Q: The target is an acyl-CoA dehydrogenase from Actinomycetes.

Target sequence: MVSMPRSARLAAWASAWLNGSGSLDDVLTRVCGDDEPHDVVDVPGTDGTVSLVAALPALRDAGVSSFRVVLPAPGDPTGLGGPADLNADAVDAGETVLAVGAGDTAYALVPDIQAFGPPGDQGHFVTWRCREAIRPPAGPSLSEAEQELSSNLREAGSALAKLDVAAWRPEVATLLEEVRSSRVAEPLPRGFPARAQLVAARSIRLMAVADFALTDDGGAVSASAAESRRALLTPLERAARHALVAACNALEE

Starting minibinder sequence: MRRRFTEEELAEIRAELRRLMRRLIEALRAAGGRGDSPETQDRLEDKLIGLITAYIEFEIAEERARR

The predicted pose of the binder on its target:
């Protein structure tokens, strides 16, 4: 099953909680998923390790009025404001939540994700490390990010479509049906706009395909094919990450 | 999930996926040119996402199976 990054889930469900359309119980359930219960450390107004249920009210008491997700990557720090060491850690994690308030109030929740158990049957411990952050500028709107995703999607499809054709086989239809039926339904809390739900669902699917393809290069067996696939999927993956961010942040507008 | 495919079957599956993708890109272009409803264009884009997904997942799975 394809799923959203943990920081995307946290930002979305914390935002729904802040605006009254979701509960702290929803945050705990939807953010942790199959993980062990998440820990949060260094939250203002708390001592030691606390749960998400304790962390979010404490952040609100510290002046936080909005939660955003950032999905940075090497060469793509879009959405990060600083300081530089925090940005580096967020890029290394591939994700973070920003908790922002009035004026200069900003914190980052950077996840430290530790797998345990045998390959193929792993569980995860997650510790969110809260740190002071610099408030970044606003990102692209949902509409702008969706248009960029649509443009990159059509470019990727056109590039893949350039090769020669061969004869039809019945088993292709069966294969396509099995893969195509895998769809994320309502990835965001119920209070989000319908358009945000659609964009998030599309983005999650595309990010999952890109992650599967870009992180599994198969070694040297097909290096030329892997590089061609990387060149094709990198702009699409970037556009999908930005679109998922815009969708998860849609309640802030 | 199904039985393994021969080299000839794999080549045919790949070619068919590309053919379907070409048809879908043409359909999207035509829908945009006619000014078809956003709902219609959304439906075609969702199909394109599914087809790209199927193509990539198929390629990677077959590469893994041959190792």
């Amino acid at each position: 099953m394809v799923s959203m990054p943990r920081s995307a889930r946290l930002a979305a469900w914390a935002s729904a909680w802040l605006n009254g359309s979701g509960s702290l119980d929803d945050v705990l359930t939807r953010v942790c998923g199959d993980d062990e219960p998440h820990d949060v450390v260094d939250v203002p107004g708390t001592d030691g390790t606390v749960s998400l249920v304790a962390a979010l009210p404490a952040l609100r008491d510290a002046g936080v009025s909005s939660f955003r997700v950032v999905l940075p990557a090497p060469g793509d720090p879009t959405g990060l404001g600083g300081p530089a060491d925090l940005n580096a850690d967020a890029v290394d994690a591939g994700e973070t939540v920003l908790a922002v308030g009035a004026g200069d109030t900003a914190y980052a929740l950077v996840p430290d994700i530790q797998a345990f158990g045998p390959p193929g049957d792993q569980g995860h411990f997650v510790t969110w490390r809260c740190r002071e952050a610099i408030r970044p500028p606003a990102g692209p709107s949902l509409s702008e990010a969706e248009q960029e995703l649509s443009s990159n999607l059509r470019e990727a499809g056109s590039a893949l479509a350039k090769l020669d054709v061969a004869a039809w086989r019945p088993e292709v239809a069966t294969l396509l049906e099995e893969v195509r039926s895998s769809r994320v339904a309502e990835p965001l809390p119920r209070g989000f706009p319908a358009r945000a739900q659609l964009v998030a669902a599309r983005s999650i699917r595309l990010m999952a395909v890109a992650d599967f393809a870009l992180t599994d290069d198969g070694g040297a067996v097909s290096a030329s094919a892997a590089e061609s696939r990387r060149a094709l999927l990198t702009p699409l993956e970037r556009a999908a990450r930005h679109a998922l961010v815009a969708a998860c942040n849609a309640l802030e507008e | 999930m199904r039985r393994r495919f021969t080299e000839e079957e794999l080549a045919e599956i790949r070619a068919e996926l590309r053919r379907l993708m070409r048809r879908l890109i043409e359909a999207l272009r035509a829908a945009g040119g006619r000014g078809d409803s956003p709902e219609t264009q959304d439906r075609l884009e969702d199909k394109l996402i599914g087809l790209i997904t199927a193509y990539i997942e198929f390629e990677i799975a077959e590469e893994r199976a041959r190792r």

A: None of these binders has been made or tested, so every structure and binding effect is a prediction.

Q: Would A15Y tighten or loosen the grip on the target?

A: Neither, the prediction suggests. In the binder's first helix, Ala15 rests against target Val165 and Ala166. Tyrosine keeps both and reaches Trp168, but binder Arg19 loses contact with Val165. The extra bulk brings no clear gain, so the starting design stays.

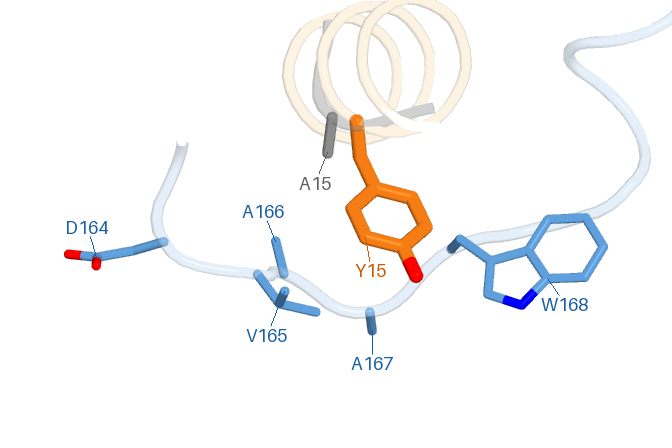
A15Y beside target Val165, Ala166 and Trp168, with the old side chain gray, the new one orange and target residues blue. In every panel, a dashed line is a polar contact in that particular model; the discussion ignores those that don't recur across predictions.

Q: With D42S, would the binder hold on more firmly?

A: No, it is predicted to hold about as firmly as before. Asp42, in the binder's second helix, forms salt bridges with target Arg195 and Arg202 but sits near the negative Glu146. Serine gives up both the bridges and the repulsion, which may offset each other, and hydrogen bonds to Arg202. Asp42 stays.

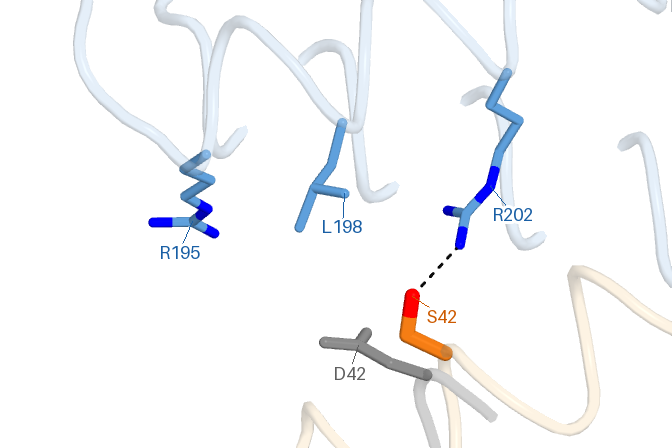
D42S with target Arg195, Leu198 and Arg202.

Q: Would R22K hurt the binder's grip?

A: No, predicted binding holds steady. Arg22, in the binder's first helix, hydrogen bonds to the backbone of target Ala161. Lysine still touches that residue without the bond, which suggests the bond matters little. The substitution is not kept.

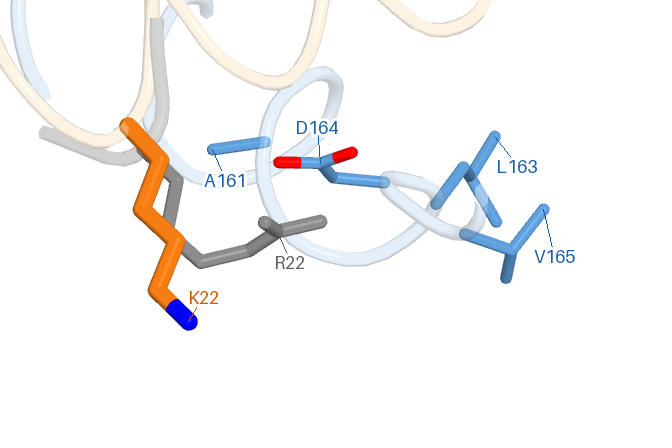
R22K near target Ala161 and Leu163.

Q: Does G50D make the binder less sticky?

A: No, it is predicted to become far stickier. Gly50, in the binder's second helix, hardly reaches target Arg205. Aspartate lies against target Val179 and forms salt bridges with Arg180, Arg183 and Arg205. Placing a negative charge in this positive cluster probably explains the gain. This becomes the best design so far, and Asp50 carries forward.

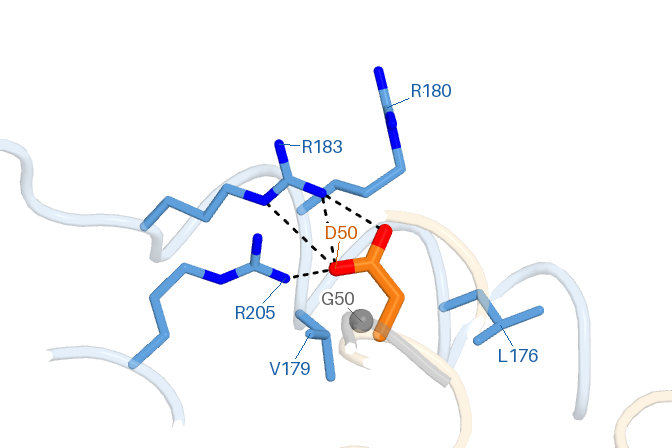
G50D among target Val179, Arg180, Arg183 and Arg205.

Q: On that design, would E16K tighten or loosen the grip?

A: Loosen it, by the prediction. Glu16, in the binder's first helix, leans on target Val172, whereas lysine meets Trp168. Binder Phe5 and Ile13 also lose target Glu171, and binder Leu17 loses Val172, so the longer side chain may unsettle its neighbors. Glu16 stays.

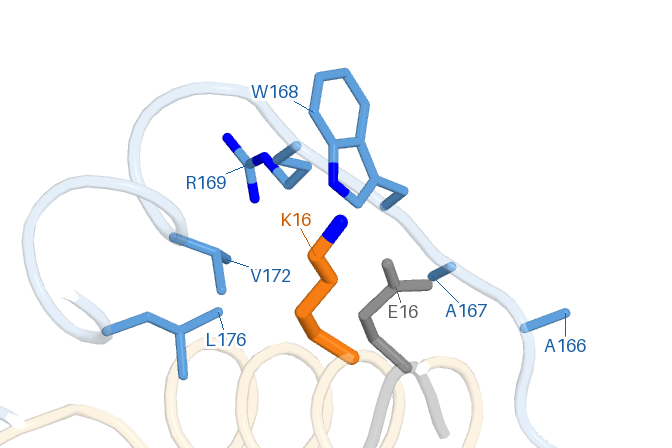
E16K beside target Trp168 and Val172.

Q: With I25L and E63A together, would the binder hold on more firmly?

A: No, the computed hold is about the same. In the binder's first helix, Leu25 keeps isoleucine's contacts with target Arg154 and Gly157 and adds Ser158. In the second, Ala63 touches target Gly218, giving up glutamate's salt bridge to Arg229 but also its uncomfortable closeness to Asp216. These effects may cancel, and neither substitution is kept.

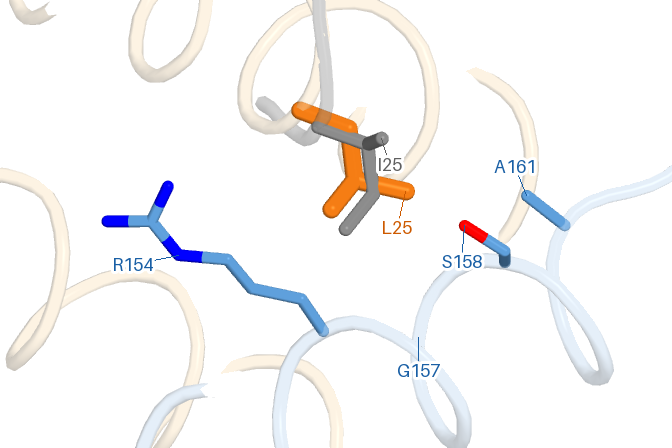
I25L against target Arg154, Gly157 and Ser158.

Q: Would E63R hurt the grip?

A: Yes, it is expected to weaken binding. Binder Glu63 pairs with target Arg229, and arginine puts a like charge there instead. Since alanine is tolerated in the previous pair, repulsion seems a likelier cause than the missing bridge alone. Glu63 stays.

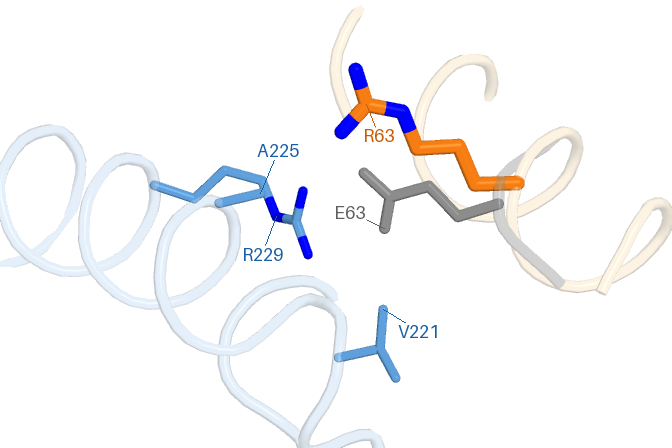
E63R near target Val221 and Arg229.

Q: With I25Q and D50M, does the binder become less sticky?

A: Yes, far less sticky in the prediction. Binder Gln25 stays against target Gly157 and hydrogen bonds to the backbone of Arg154. Binder Met50 touches target Val179 and Arg180 but loses all of aspartate's salt bridges. That loss is the likely cause, given G50D, though this step cannot separate the substitutions. Both are dropped.

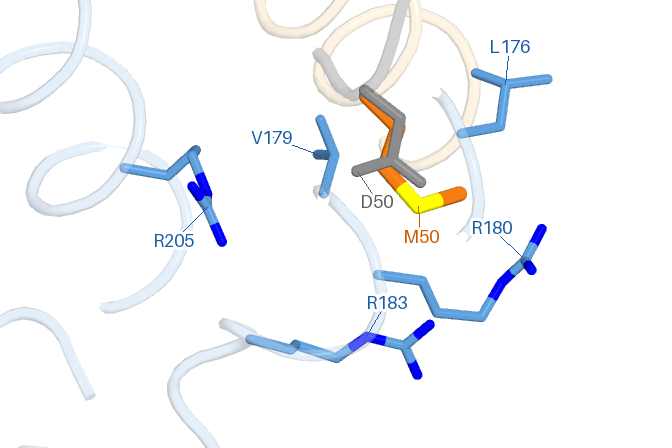
D50M facing target Val179, Arg180, Arg183 and Arg205.

Q: Would E12I tighten or loosen the grip?

A: Loosen it, as modelled. Glu12, in the binder's first helix, lies along target Arg169 and forms a salt bridge with it. Isoleucine preserves the contact but has no charge, suggesting that the pairing is what counts. Glu12 stays.

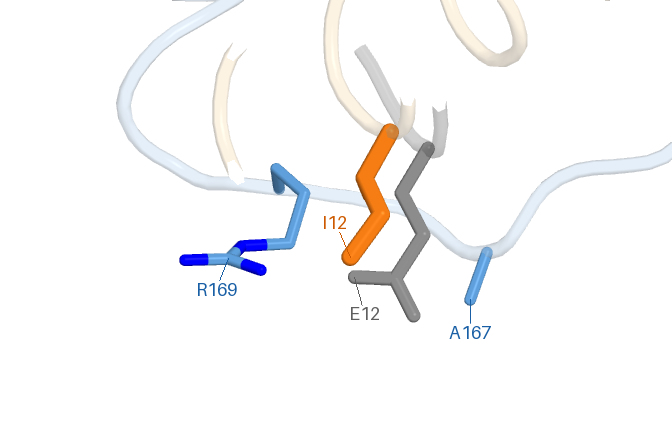
E12I beside target Ala167 and Arg169.

Q: Would R18I with I25L give a firmer hold?

A: No, the predicted hold is much as before. Arg18, in the binder's first helix, only grazes the target, while isoleucine settles against target Ala161 and Leu163. Binder Leu25 again adds target Ser158. The added contact brings no clear benefit, and the pair is not kept.

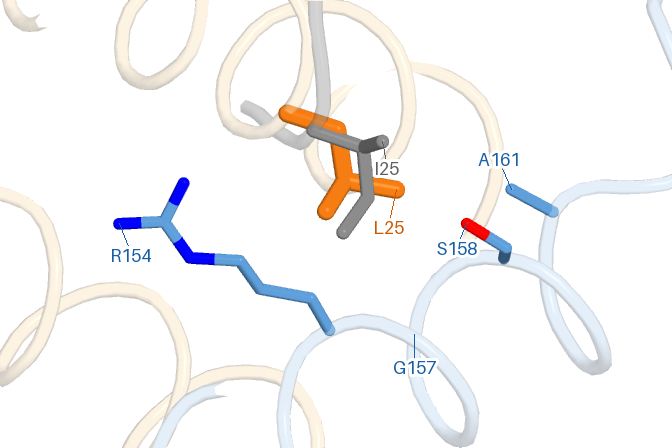
I25L with target Arg154, Gly157, Ser158 and Ala161.

Q: Would M21V hurt the grip?

A: No, binding is expected to hold steady. Met21, in the binder's first helix, touches target Leu160, while the shorter valine touches Gly157. Elsewhere, target Arg183 trades its salt bridge with binder Asp50 for one with binder Glu57. Such shifts may balance out, and Met21 stays.

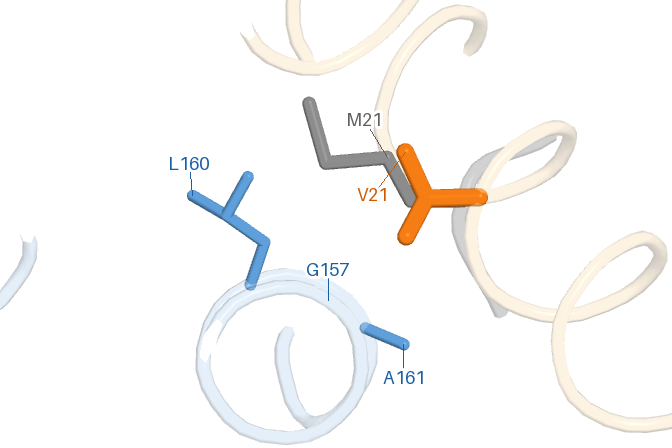
M21V near target Gly157 and Leu160.

Q: Does E16H make the binder less sticky?

A: Yes, it is predicted to be less sticky. Binder His16 exchanges glutamate's contact with target Val172 for Trp168 and Leu176, even hydrogen bonding to Trp168. But binder Phe5, Ile13 and Leu17 lose the same contacts as with lysine, which may outweigh those gains. Histidine is not kept.

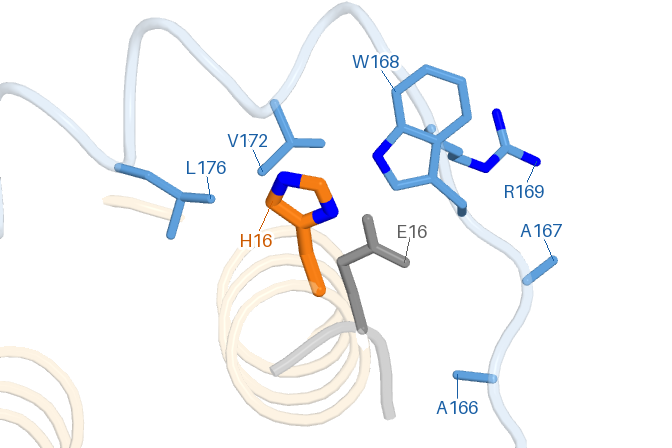
E16H among target Trp168, Val172 and Leu176.

Q: Would E16A tighten or loosen the grip?

A: Tighten it, the prediction says. Binder Ala16 only brushes target Val172 and the nearby loop, so its own contacts don't explain the gain. Perhaps a small side chain lets the helix sit more comfortably, and binder Phe5 and Ile13 do keep target Glu171. The best design so far now carries G50D and E16A.

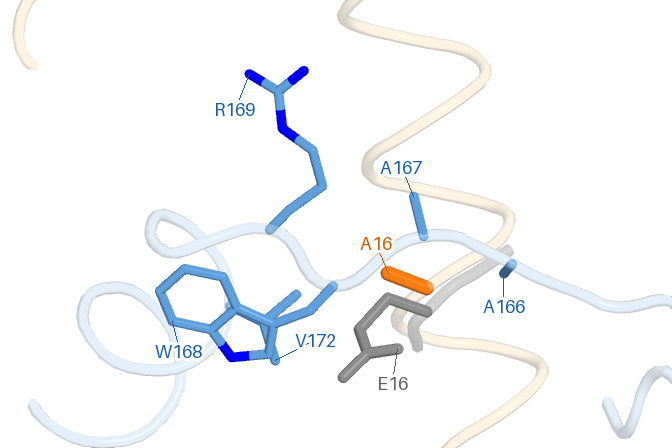
E16A near target Ala166, Ala167, Arg169 and Val172.

Q: With E45K added, would the binder hold on more firmly?

A: No, far less firmly, as computed. Glu45, in the binder's second helix, hydrogen bonds to target Ser150 and forms salt bridges with Arg154 and Arg202. Lysine keeps the hydrogen bond but brings positive charge close to target Arg195 and Arg202, probably turning attraction into repulsion. Glu45 stays.

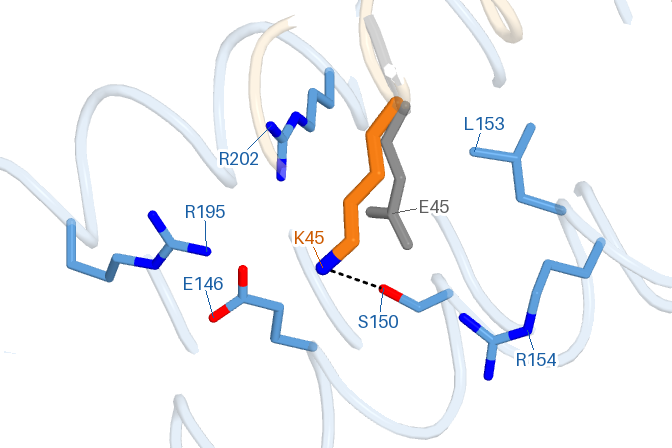
E45K among target Ser150, Arg154, Arg195 and Arg202.

Q: Would E45R hurt the grip?

A: Yes, predicted binding is far weaker. This variant cannot be placed reliably on the target, so its contacts are unknown. Losing glutamate's salt bridges to target Arg154 and Arg202 would fit, as with lysine. It is dropped.

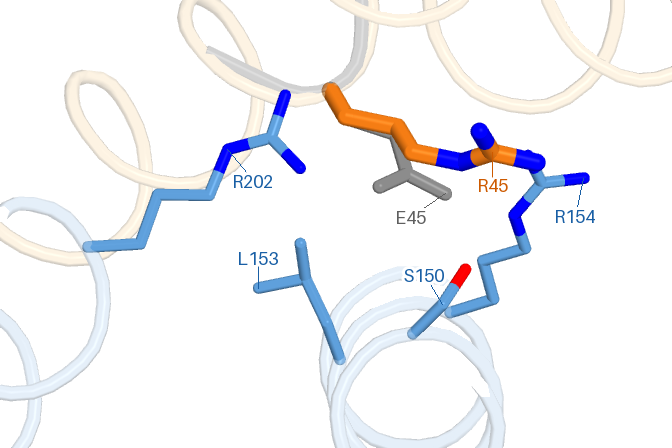
E45R laid onto the earlier design's pose, with target Ser150, Arg154 and Arg202.

Q: With R18K, does the binder become less sticky?

A: Yes, less sticky in the prediction. In the best design so far, binder Arg18 hydrogen bonds to the backbone of target Leu160 and Lys162, despite the latter's like charge. Lysine touches target Leu160 and Leu163 but loses those bonds, which may explain why keeping the charge is not enough. Arg18 stays.

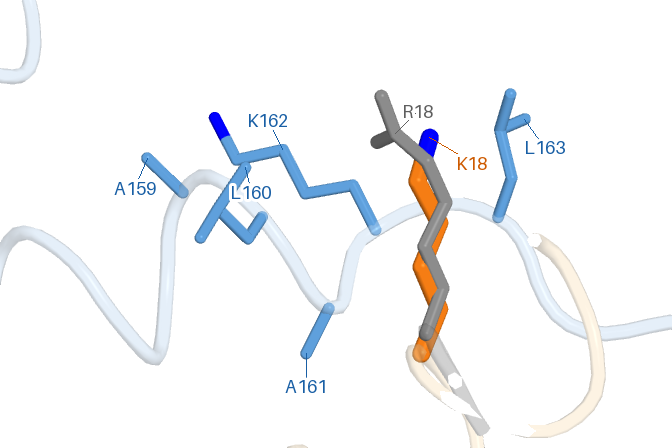
R18K beside target Leu160, Lys162 and Leu163.

Q: Would A16W tighten or loosen the grip?

A: Loosen it greatly, as modelled. Where binder Ala16 makes little contact, tryptophan spreads over target Trp168, Val172, Ala173 and Leu176. Yet binder Phe5 and Ile13 lose target Glu171, as with lysine and histidine. Bulk here seems to displace neighboring contacts, so Ala16 stays.

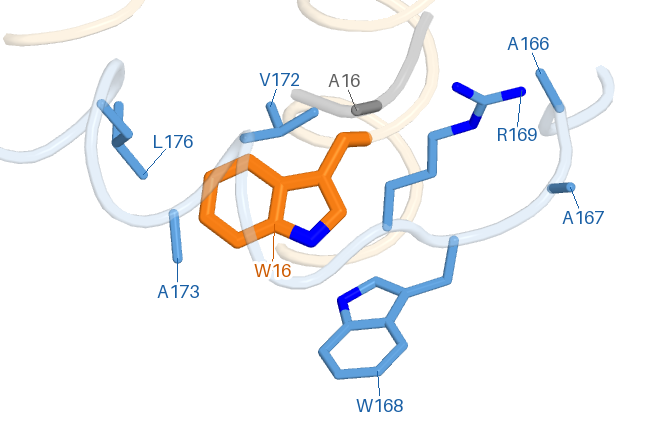
A16W against target Trp168, Val172, Ala173 and Leu176.

Q: With E9G and I60V together, would the binder hold on more firmly?

A: Yes, a firmer hold is predicted. Position 9, in the binder's first helix, scarcely reaches target Arg169 as either residue. Val60, in the second, meets target Phe212, Ala213 and Arg229 just as isoleucine does. The contacts don't explain the gain, and neither substitution can be credited alone. Both are kept.

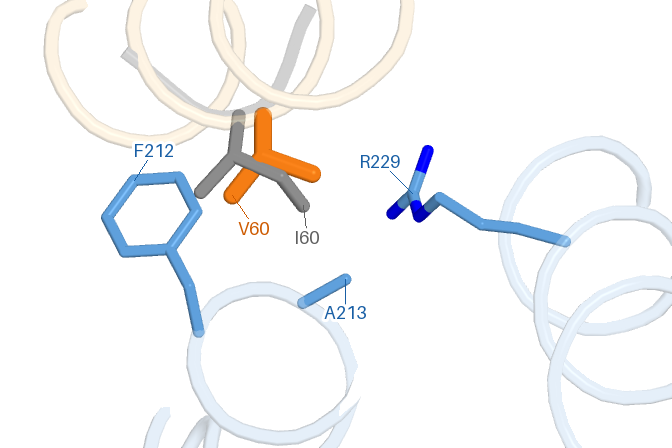
I60V against target Phe212, Ala213 and Arg229.

Q: Which design is best overall?

A: The one carrying E9G, E16A, G50D and I60V. It is predicted to bind far better than the starting design, and its interface is modelled with confidence.

Final sequence: MRRRFTEEGLAEIRAALRRLMRRLIEALRAAGGRGDSPETQDRLEDKLIDLITAYIEFEVAEERARR

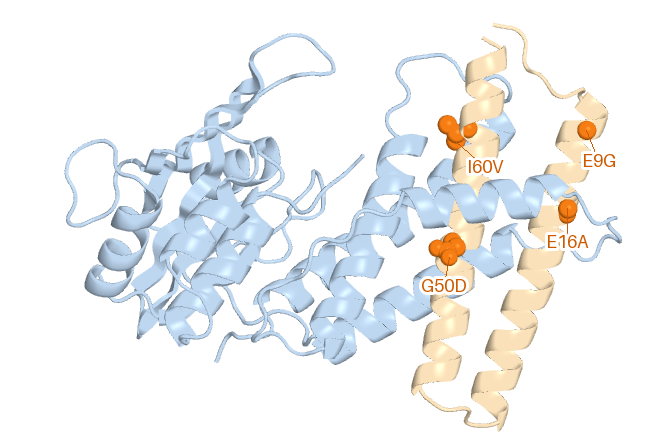
The whole final complex, with the target pale blue, the binder pale orange and side chains that differ from the start as orange spheres.

Q: What does this target want from a binder?

A: Above all, the predictions favor acidic side chains facing its arginines: binder Asp50 toward target Arg183 and Arg205, binder Glu45 toward Arg154 and Arg202, and binder Glu12 toward Arg169. The binder's Asp42 and Glu63, whose salt bridges can come with a nearby target acid, appear more dispensable.

On the binder's first helix, they favor a small alanine at 16 and arginine over lysine at 18. Gly9 and Val60 are supported only as a pair. Binder Ile49, Ile52 and Ile56 provide nonpolar contact with target residues including Leu153, Leu160 and Val209, though no step probes them.

The predictions argue against positive charge at binder positions 45 and 63, removing the acid at 12 or 50, and lysine, histidine or tryptophan at 16, where new contacts come at the expense of neighboring ones.